# Reshaping a minibinder against an acyl-CoA thioesterase

The target is an acyl-CoA thioesterase from Pseudomonadota.

Target sequence: MSVENGADIRREDFGYRLQIPTRWEDCDAYGHVNNVVYYSWFDTAVTRMLYERGVISLHESPAIGLCVESHCTYYKPVEFPQEIEARVRVGRAGSKSLRYEIALFLEGEDSPAASGYFVHVFVDRHTRRSTPLSGAARGAIADLVVAG

Starting binder: GNEEEYERYVLIGEAMAIIFKKLSERGISIDEKFLAEQLRKVYKKYGKEKFKEKAEELLEELIEIYG

Here is the predicted structure of the unmutated complex.
């Protein structure tokens, strides 16, 4: 469990990094990014990581991930035109599920703007039944798995 | 604890996959996050034993609303 402002959450404890620019269309009139966009950032970071690691692909992977739960704790607003540094690690790897932990950092700041988790259950692309990840897929993300 | 949470995730994911398929066959599109939230509410309200039955009832409701 993180502290109130996420001060114990450090970017170096997360093995995967993605830089995401803010978009004006995601902001309110004051330039603050709408909270719903934070889930889009979680999804983007997780999904790009899985693609880069070869765990999923748009048309060919034997399994696809369905997000069954996500949560975001907001510590400070993100404003246009900031960029966020999304950091992803795997907090728990089940046979058919992965629970990712995500933290979002702003440039020059040591504590995150937000943190949370994102859970995929993997299903067979064709039968739609839940399916274990292959050994190759598990190996591809093994370096991101942390002890709880 | 963790074993029960894992079982919940798998049940919800399987229900989502079935519901997406059946809605897609009818030309109905639904937001993934919204569907997951509805299924988590179903699980919380009715528990593991009744979940599959109640998830199927949710599917019928979604078809009526969006079909």
């Amino acid at each position: 469990m993180s502290v109130e402002n996420g001060a114990d959450i450090r970017r170096e404890d997360f093995g995967y990094r993605l830089q995401i620019p803010t978009r004006w269309e995601d902001c309110d009139a004051y330039g603050h990014v709408n909270n719903v966009v934070y889930y889009s950032w979680f999804d983007t970071a997780v999904t790009r990581m899985l693609y880069e690691r070869g765990v999923i692909s748009l048309h060919e992977s034997p399994a696809i991930g369905l997000c069954v739960e996500s949560h975001c704790t907001y510590y400070k607003p993100v404003e246009f035109p900031q960029e966020i540094e999304a950091r992803v690690r795997v907090g728990r790897a089940g046979s058919k599920s992965l629970r990712y932990e995500i933290a979002l950092f702003l440039e020059g700041e040591d504590s995150p703007a937000a943190s949370g988790y994102f859970v995929h259950v993997f299903v067979d692309r064709h039968t739609r039944r839940s399916t274990p990840l292959s050994g190759a897929a598990r190996g591809a993300i093994a370096d991101l798995v942390v002890a709880g | 604890g963790n074993e029960e949470e894992y079982e919940r995730y798998v049940l919800i994911g399987e229900a989502m996959a079935i519901i997406f398929k059946k809605l897609s066959e009818r030309g109905i599109s639904i937001d993934e996050k919204f569907l997951a939230e509805q299924l988590r509410k179903v699980y919380k309200k009715y528990g593991k034993e009744k979940f599959k039955e109640k998830a199927e009832e949710l599917l019928e409701e979604l078809i009526e609303i969006y079909g």

Every structure and binding effect described here is a computer prediction, not a measurement.

## The Val68–Glu69 strand and its neighbors

The first variant combines E5D, Y9I and R40P. In the starting baseline, binder Glu5 grazes target Arg99, while Tyr9 rests on the target's Val68, Glu69 and Val119 and hydrogen-bonds to Glu69 and Arg99. Binder Arg40 lies against Glu69 and hydrogen-bonds to the Val68 backbone. The variant ranks worse. Asp5 has no stable partner, Ile9 meets only Val119 and Val121, and Pro40 just brushes Val68. The lost hydrogen bonds are a likely cost.

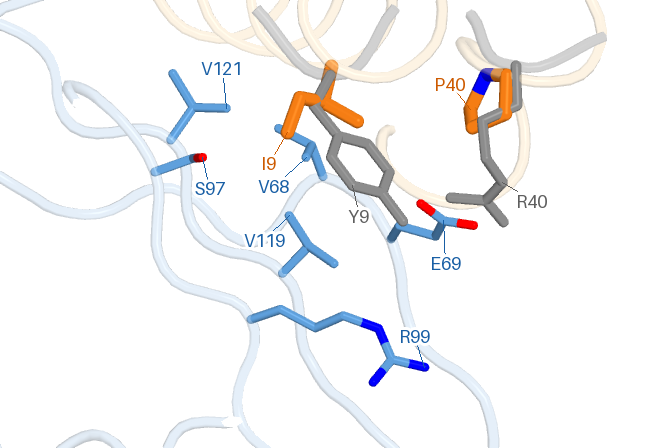
Y9I and R40P near Val68, Glu69, Arg99 and Val119, with old side chains gray, new ones orange and target residues blue. Throughout, dashed lines are the polar contacts of just the one model drawn; a bond that most other predictions lack is treated as absent in the text.

Next come G13P, F20T and R40Y. Binder Gly13 lightly touches the target's Leu66, Val68, Val121 and Val123, Phe20 leans on Leu66, and Arg40 holds the Val68 backbone. The calculation strongly disfavors this variant and finds no reliable pose. Proline lacks the amide hydrogen a helix needs and may distort the first helix, though the other changes could contribute.

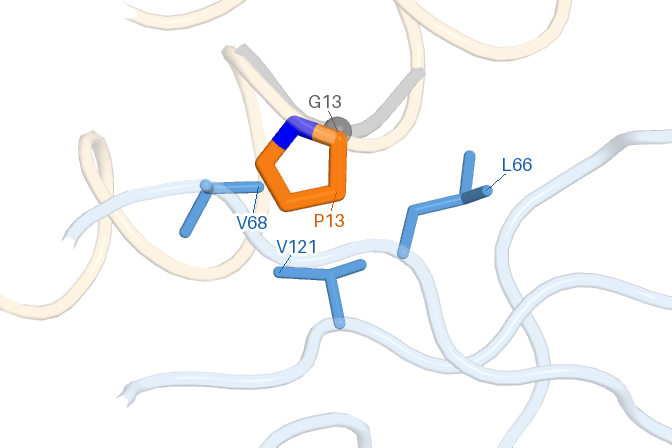
G13P overlaid on the baseline pose, beside target Leu66, Val68 and Val121.

Y9F removes the hydroxyl from the binder tyrosine that bonds to target Glu69 and Arg99. E32I replaces a glutamate that contacts target Leu66 and hydrogen-bonds to the Cys67 backbone, close to the like-charged Asp43. The pair is predicted to bind far more weakly, with no trustworthy placement. Both changes keep bulk but remove polar groups, suggesting that packing alone is insufficient.

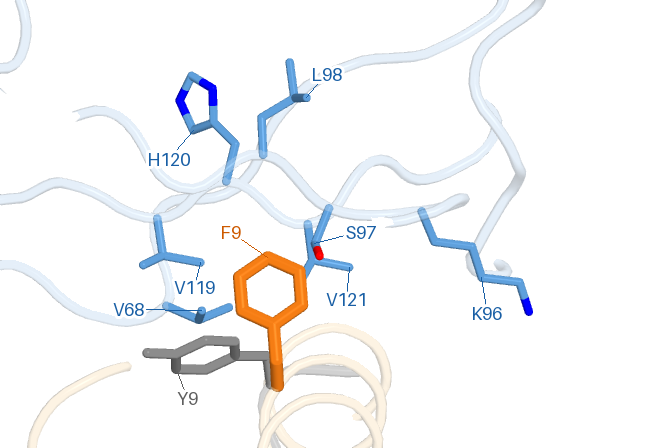
Y9F overlaid on the baseline pose, near target Val68, Ser97 and Val119.

M16L alters a binder methionine lying on target Cys67 and Val68, and R40A trims away the arginine beside Glu69. The result is a much poorer predicted binder that cannot be confidently positioned. Branched leucine may fit less well than flexible methionine, and alanine cannot supply arginine's hydrogen bond.

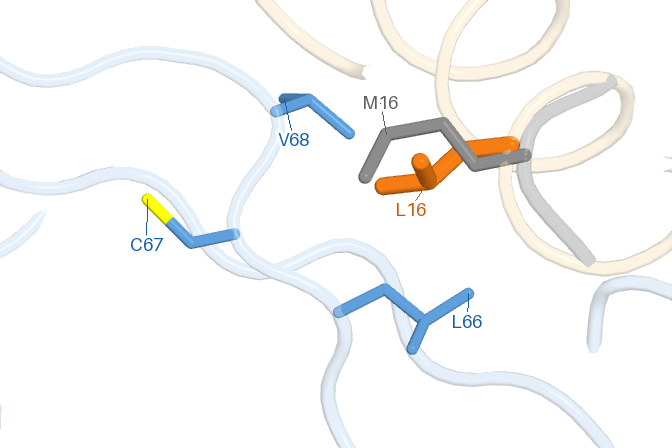
M16L overlaid on the baseline pose, beside target Leu66, Cys67 and Val68.

Y9R, I12A and E14R change three binder residues on the first helix. Tyr9 and Ile12 both cover target Val68, while Glu14 hydrogen-bonds to target Ser130. This variant badly underperforms in silico, and its pose is uncertain. It plausibly gives up hydrophobic cover while bringing two positive charges toward an arginine-rich surface.

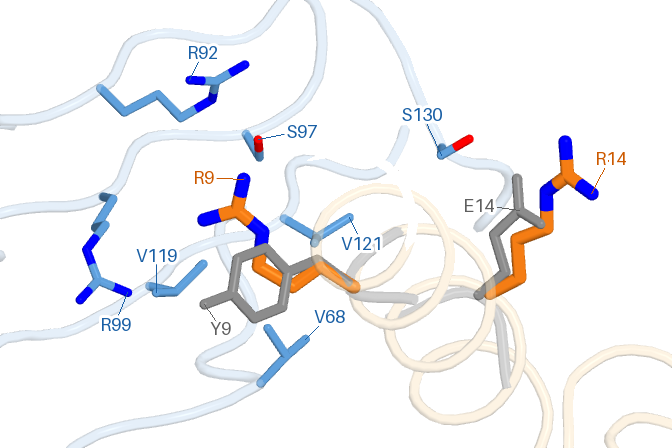
Y9R and E14R overlaid on the baseline pose, near target Val68, Arg99 and Ser130.

## From Val121 to Ser130

E14Y replaces the binder's partner for target Ser130, and A17Q enlarges an alanine tucked against target Val123 and Arg128. The variant ranks far worse, again without a dependable pose. Loss of the carboxylate or crowding at position 17 could be responsible.

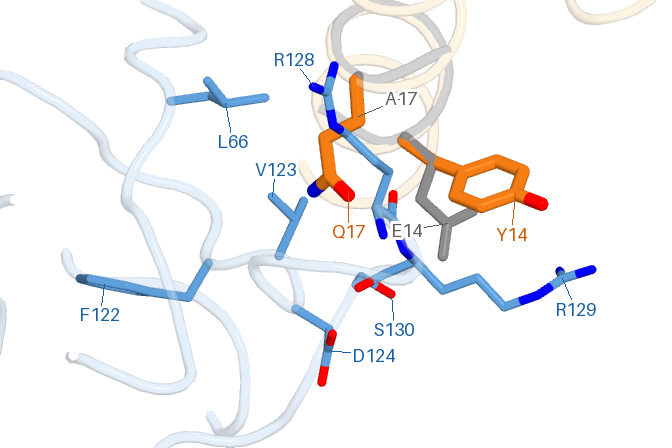
E14Y and A17Q overlaid on the baseline pose, near target Val123, Arg128 and Ser130.

G13A adds a methyl group where the binder's glycine skims the target's hydrophobic patch, and K21Q neutralizes a lysine resting on target Arg128. This variant is predicted to bind more tightly and becomes the baseline. Ala13 settles onto Val121, and Gln21 adds a hydrogen bond to Arg128. Elsewhere, binder Glu5 gains a salt bridge to target Arg92, and binder Tyr6 leans on target Lys96. Alanine probably fills a small gap and steadies the helix, while glutamine removes a repulsion, but their shares cannot be separated.

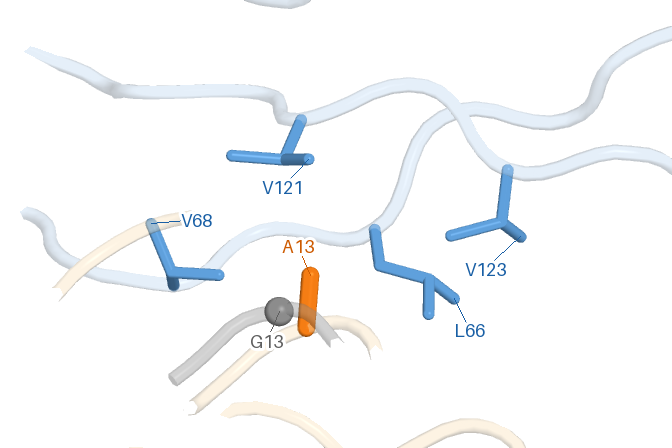
G13A among target Leu66, Val68, Val121 and Val123.

## Around Cys67 and Asp43

Y9K is paired with K33Y. Binder Tyr9 covers target Val68 and Val119 and bonds to Glu69; binder Lys33 now touches target Tyr39 and Phe118 and forms a salt bridge with Asp43. The calculation disfavors the pair. Lys9 makes a salt bridge to Glu69 but leaves Val119, while Tyr33 hydrogen-bonds to Asp43 and contacts Cys67 and Phe118. The binder's Glu5–Arg92 bridge and Arg40 packing on Glu69 disappear. A charge pair may be a poor substitute for the broad ring at position 9.

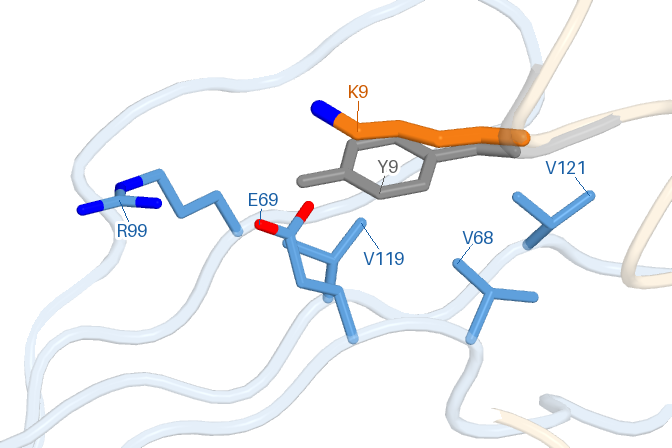
Y9K near target Val68, Glu69 and Val119.

E5D shortens the binder glutamate paired with target Arg92, while E32I again replaces the one bonded to the target's Cys67 backbone. Binding is predicted to be much weaker. Neither new residue keeps a lasting contact, and binder Tyr6 loses its bond to the target's Lys96 backbone. Both variants containing E32I fare very poorly, hinting that the Cys67 hydrogen bond outweighs any repulsion from Asp43.

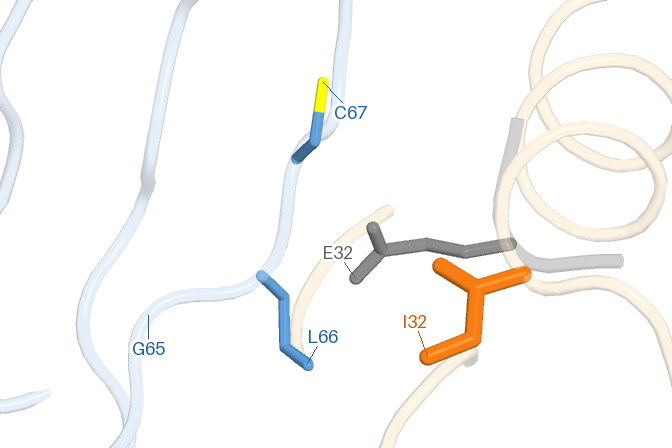
E32I beside target Gly65, Leu66 and Cys67.

E14R, E32F and R40K replace the binder residues that hydrogen-bond to target Ser130, Cys67 and Val68, respectively. This variant ranks far worse, and no convincing complex emerges. Disturbing three separate anchors is probably too much, although lysine preserves the charge at position 40.

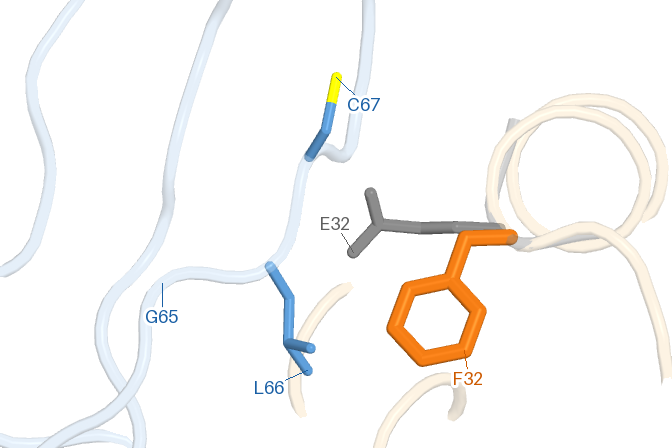
E32F overlaid on the baseline pose, beside target Gly65, Leu66 and Cys67.

## Along Leu66 and Val123

G1Q changes the binder's first residue, which has no regular target contact, and A17W puts a large ring in place of the alanine against target Arg128. The variant underperforms in silico. Yet Gln1 reaches target Arg92, and Trp17 spreads over Ile64, Leu66, Val123, Arg125 and Arg128, bonding to the Arg125 backbone. These added contacts do not explain the decline.

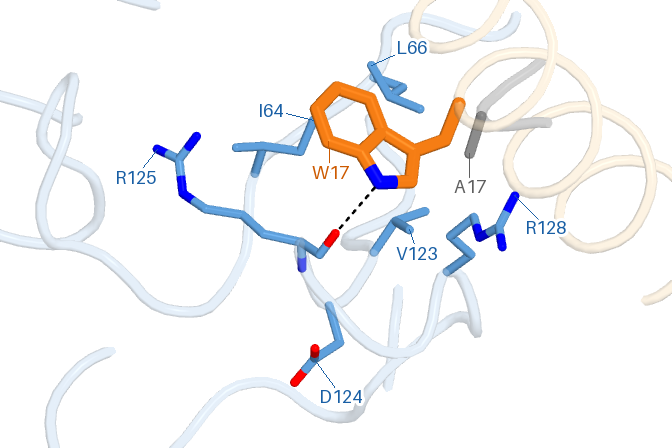
A17W among target Ile64, Leu66, Val123, Arg125 and Arg128.

G1A, Y9R and A13V alter the binder's free first residue, the tyrosine spanning target Val68 and Val119, and the alanine on Val121. They yield a far poorer predicted binder with no secure pose. Valine may be too wide for position 13, but Y9R also appeared in an earlier variant that lost its pose.

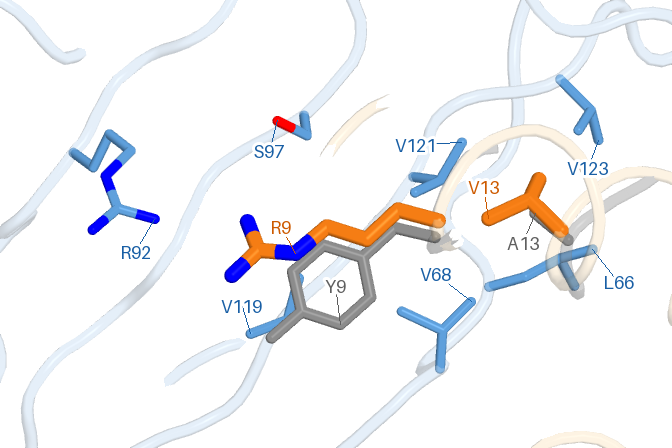
Y9R and A13V overlaid on the baseline pose, near target Val68, Val119 and Val121.

M16Q makes polar the binder residue now lying on target Leu66 and Val68, and A17V enlarges its neighbor against Arg128. The calculation heavily disfavors the combination. Gln16 trades its packing for a bond to the Cys67 backbone, and Val17 touches Val123 and Arg128. Binder Tyr6, Glu14 and Gln21 each lose a contact. Uncovering hydrophobic surface and nudging the helix are plausible causes.

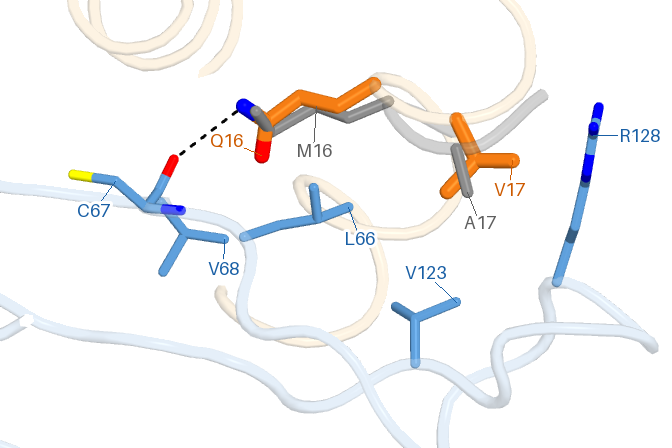
A17V and M16Q near target Leu66, Cys67, Val68, Val123 and Arg128.

## The Lys96 loop and the central strand

Y6E, I12V and E60Q come together. Binder Tyr6 hydrogen-bonds to target Ser95 and the Lys96 backbone, Ile12 sits on Val68, and Glu60 lies outside the interface. The variant outperforms the baseline in silico and replaces it. Glu6 keeps those hydrogen bonds and adds the side chain and backbone of target Ser97. Val12 stays on Val68, Gln60 remains out of contact, and binder Val10 gains packing on Lys96. A carboxylate suits a loop rich in hydrogen-bond donors, making Y6E a likely, though unisolated, contributor.

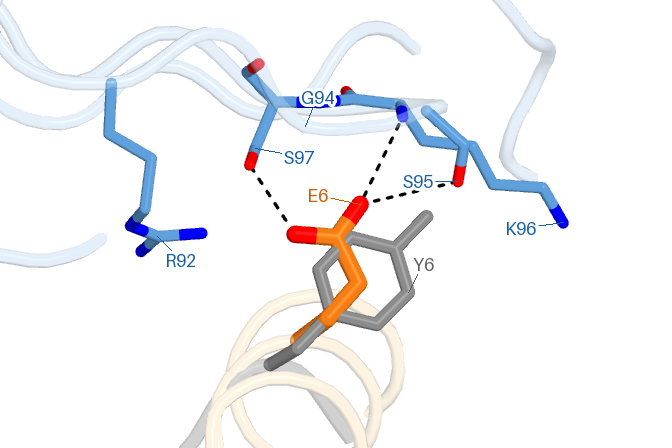
Y6E beside target Arg92, Gly94, Ser95, Lys96 and Ser97.

N2D charges a binder residue that grazes target Arg92, and A36V enlarges an alanine resting on target Val68. The pair is predicted to bind more weakly. Both positions keep their contacts, and binder Arg40 gains a salt bridge to Glu69, but binder Glu32 lets go of Cys67 and Phe20 leaves Leu66. Valine may wedge the second helix away from the strand.

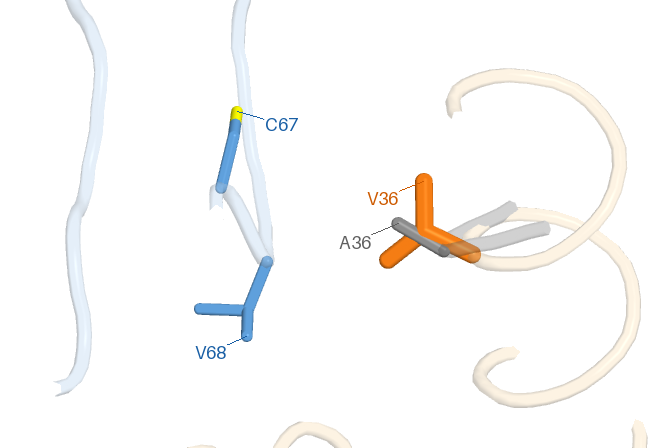
A36V beside target Cys67 and Val68.

V10E replaces a binder valine touching target Lys96 and Ser130, and I18E an isoleucine with no steady partner. The ranking is essentially unchanged, so the baseline stays. Glu10 forms a salt bridge with Lys96 and Glu18 brushes target Arg128, but binder Glu6 loses bonds to Ser95 and the Lys96 and Ser97 backbones. The gain and losses may cancel.

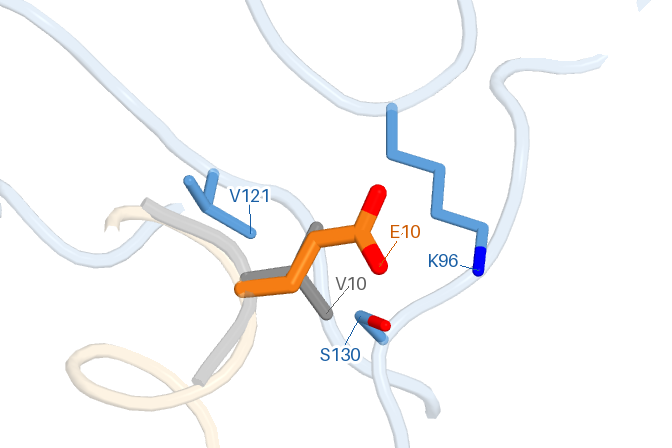
V10E near target Lys96, Val121 and Ser130.

R8M removes the binder's salt bridge from position 8 to target Glu69, and K33L replaces a lysine that in this baseline only rests on target Tyr39. The variant is a better predicted binder and is kept. Met8 makes no lasting contact, but binder Arg40 now pairs with Glu69, and Leu33 nestles against Tyr39, Cys67 and Ser70. Binder Phe20 leaves Leu66. Leucine's wider packing probably helps while Arg40 compensates for Arg8.

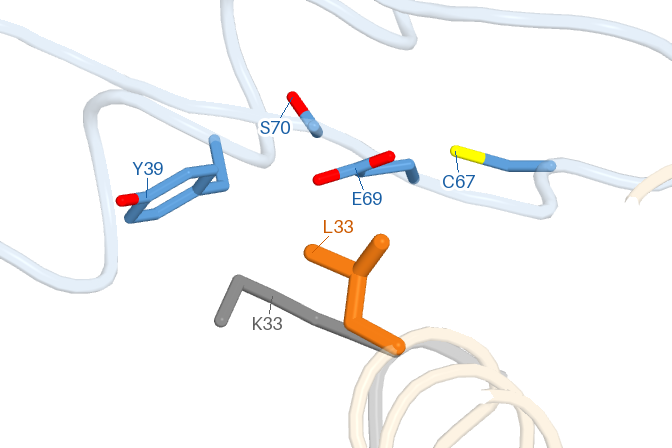
K33L near target Tyr39, Cys67, Glu69 and Ser70.

## What the target wants

The best design carries Y6E, R8M, I12V, G13A, K21Q, K33L and E60Q. It ranks far better than the start, with a confidently predicted interface.

Final binder: GNEEEEEMYVLVAEAMAIIFQKLSERGISIDELFLAEQLRKVYKKYGKEKFKEKAEELLQELIEIYG

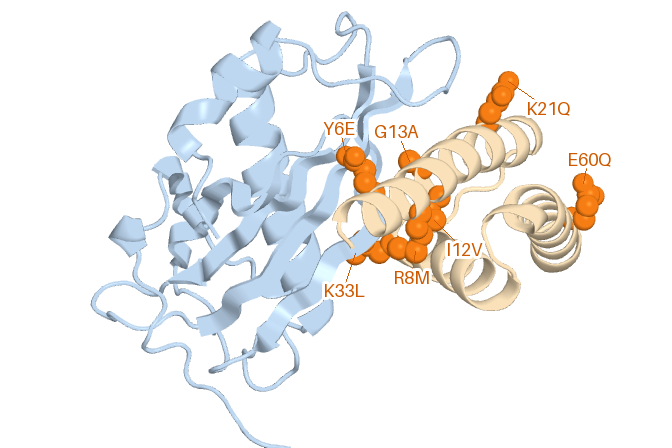
The final complex, with the target pale blue, the binder pale orange and side chains that differ from the start as orange spheres.

Because changes came in groups, these preferences are inferences. The predictions favor a hydrophobic center over target Val68, Val119 and Val121, built from binder Tyr9, Val12 and Met16, with small alanines at 13 and 36. Leucine at binder position 33 extends it toward target Tyr39.

Around that center, they favor polar anchors on the binder: Glu6 for the target's Ser95–Ser97 segment, Glu14 for Ser130, neutral Gln21 for Arg128, Glu32 for the Cys67 backbone, and Arg40 for the Val68 backbone and Glu69. Binder Glu5 adds a salt bridge to target Arg92, while the one from position 8 appears dispensable.

The calculations argue against replacing binder Tyr9, Glu14, Met16, Glu32 or Arg40, putting proline in the helices, or going beyond alanine's size at 13, 17 and 36. Extra contacts and salt bridges do not by themselves improve predicted binding, especially when they displace existing backbone hydrogen bonds.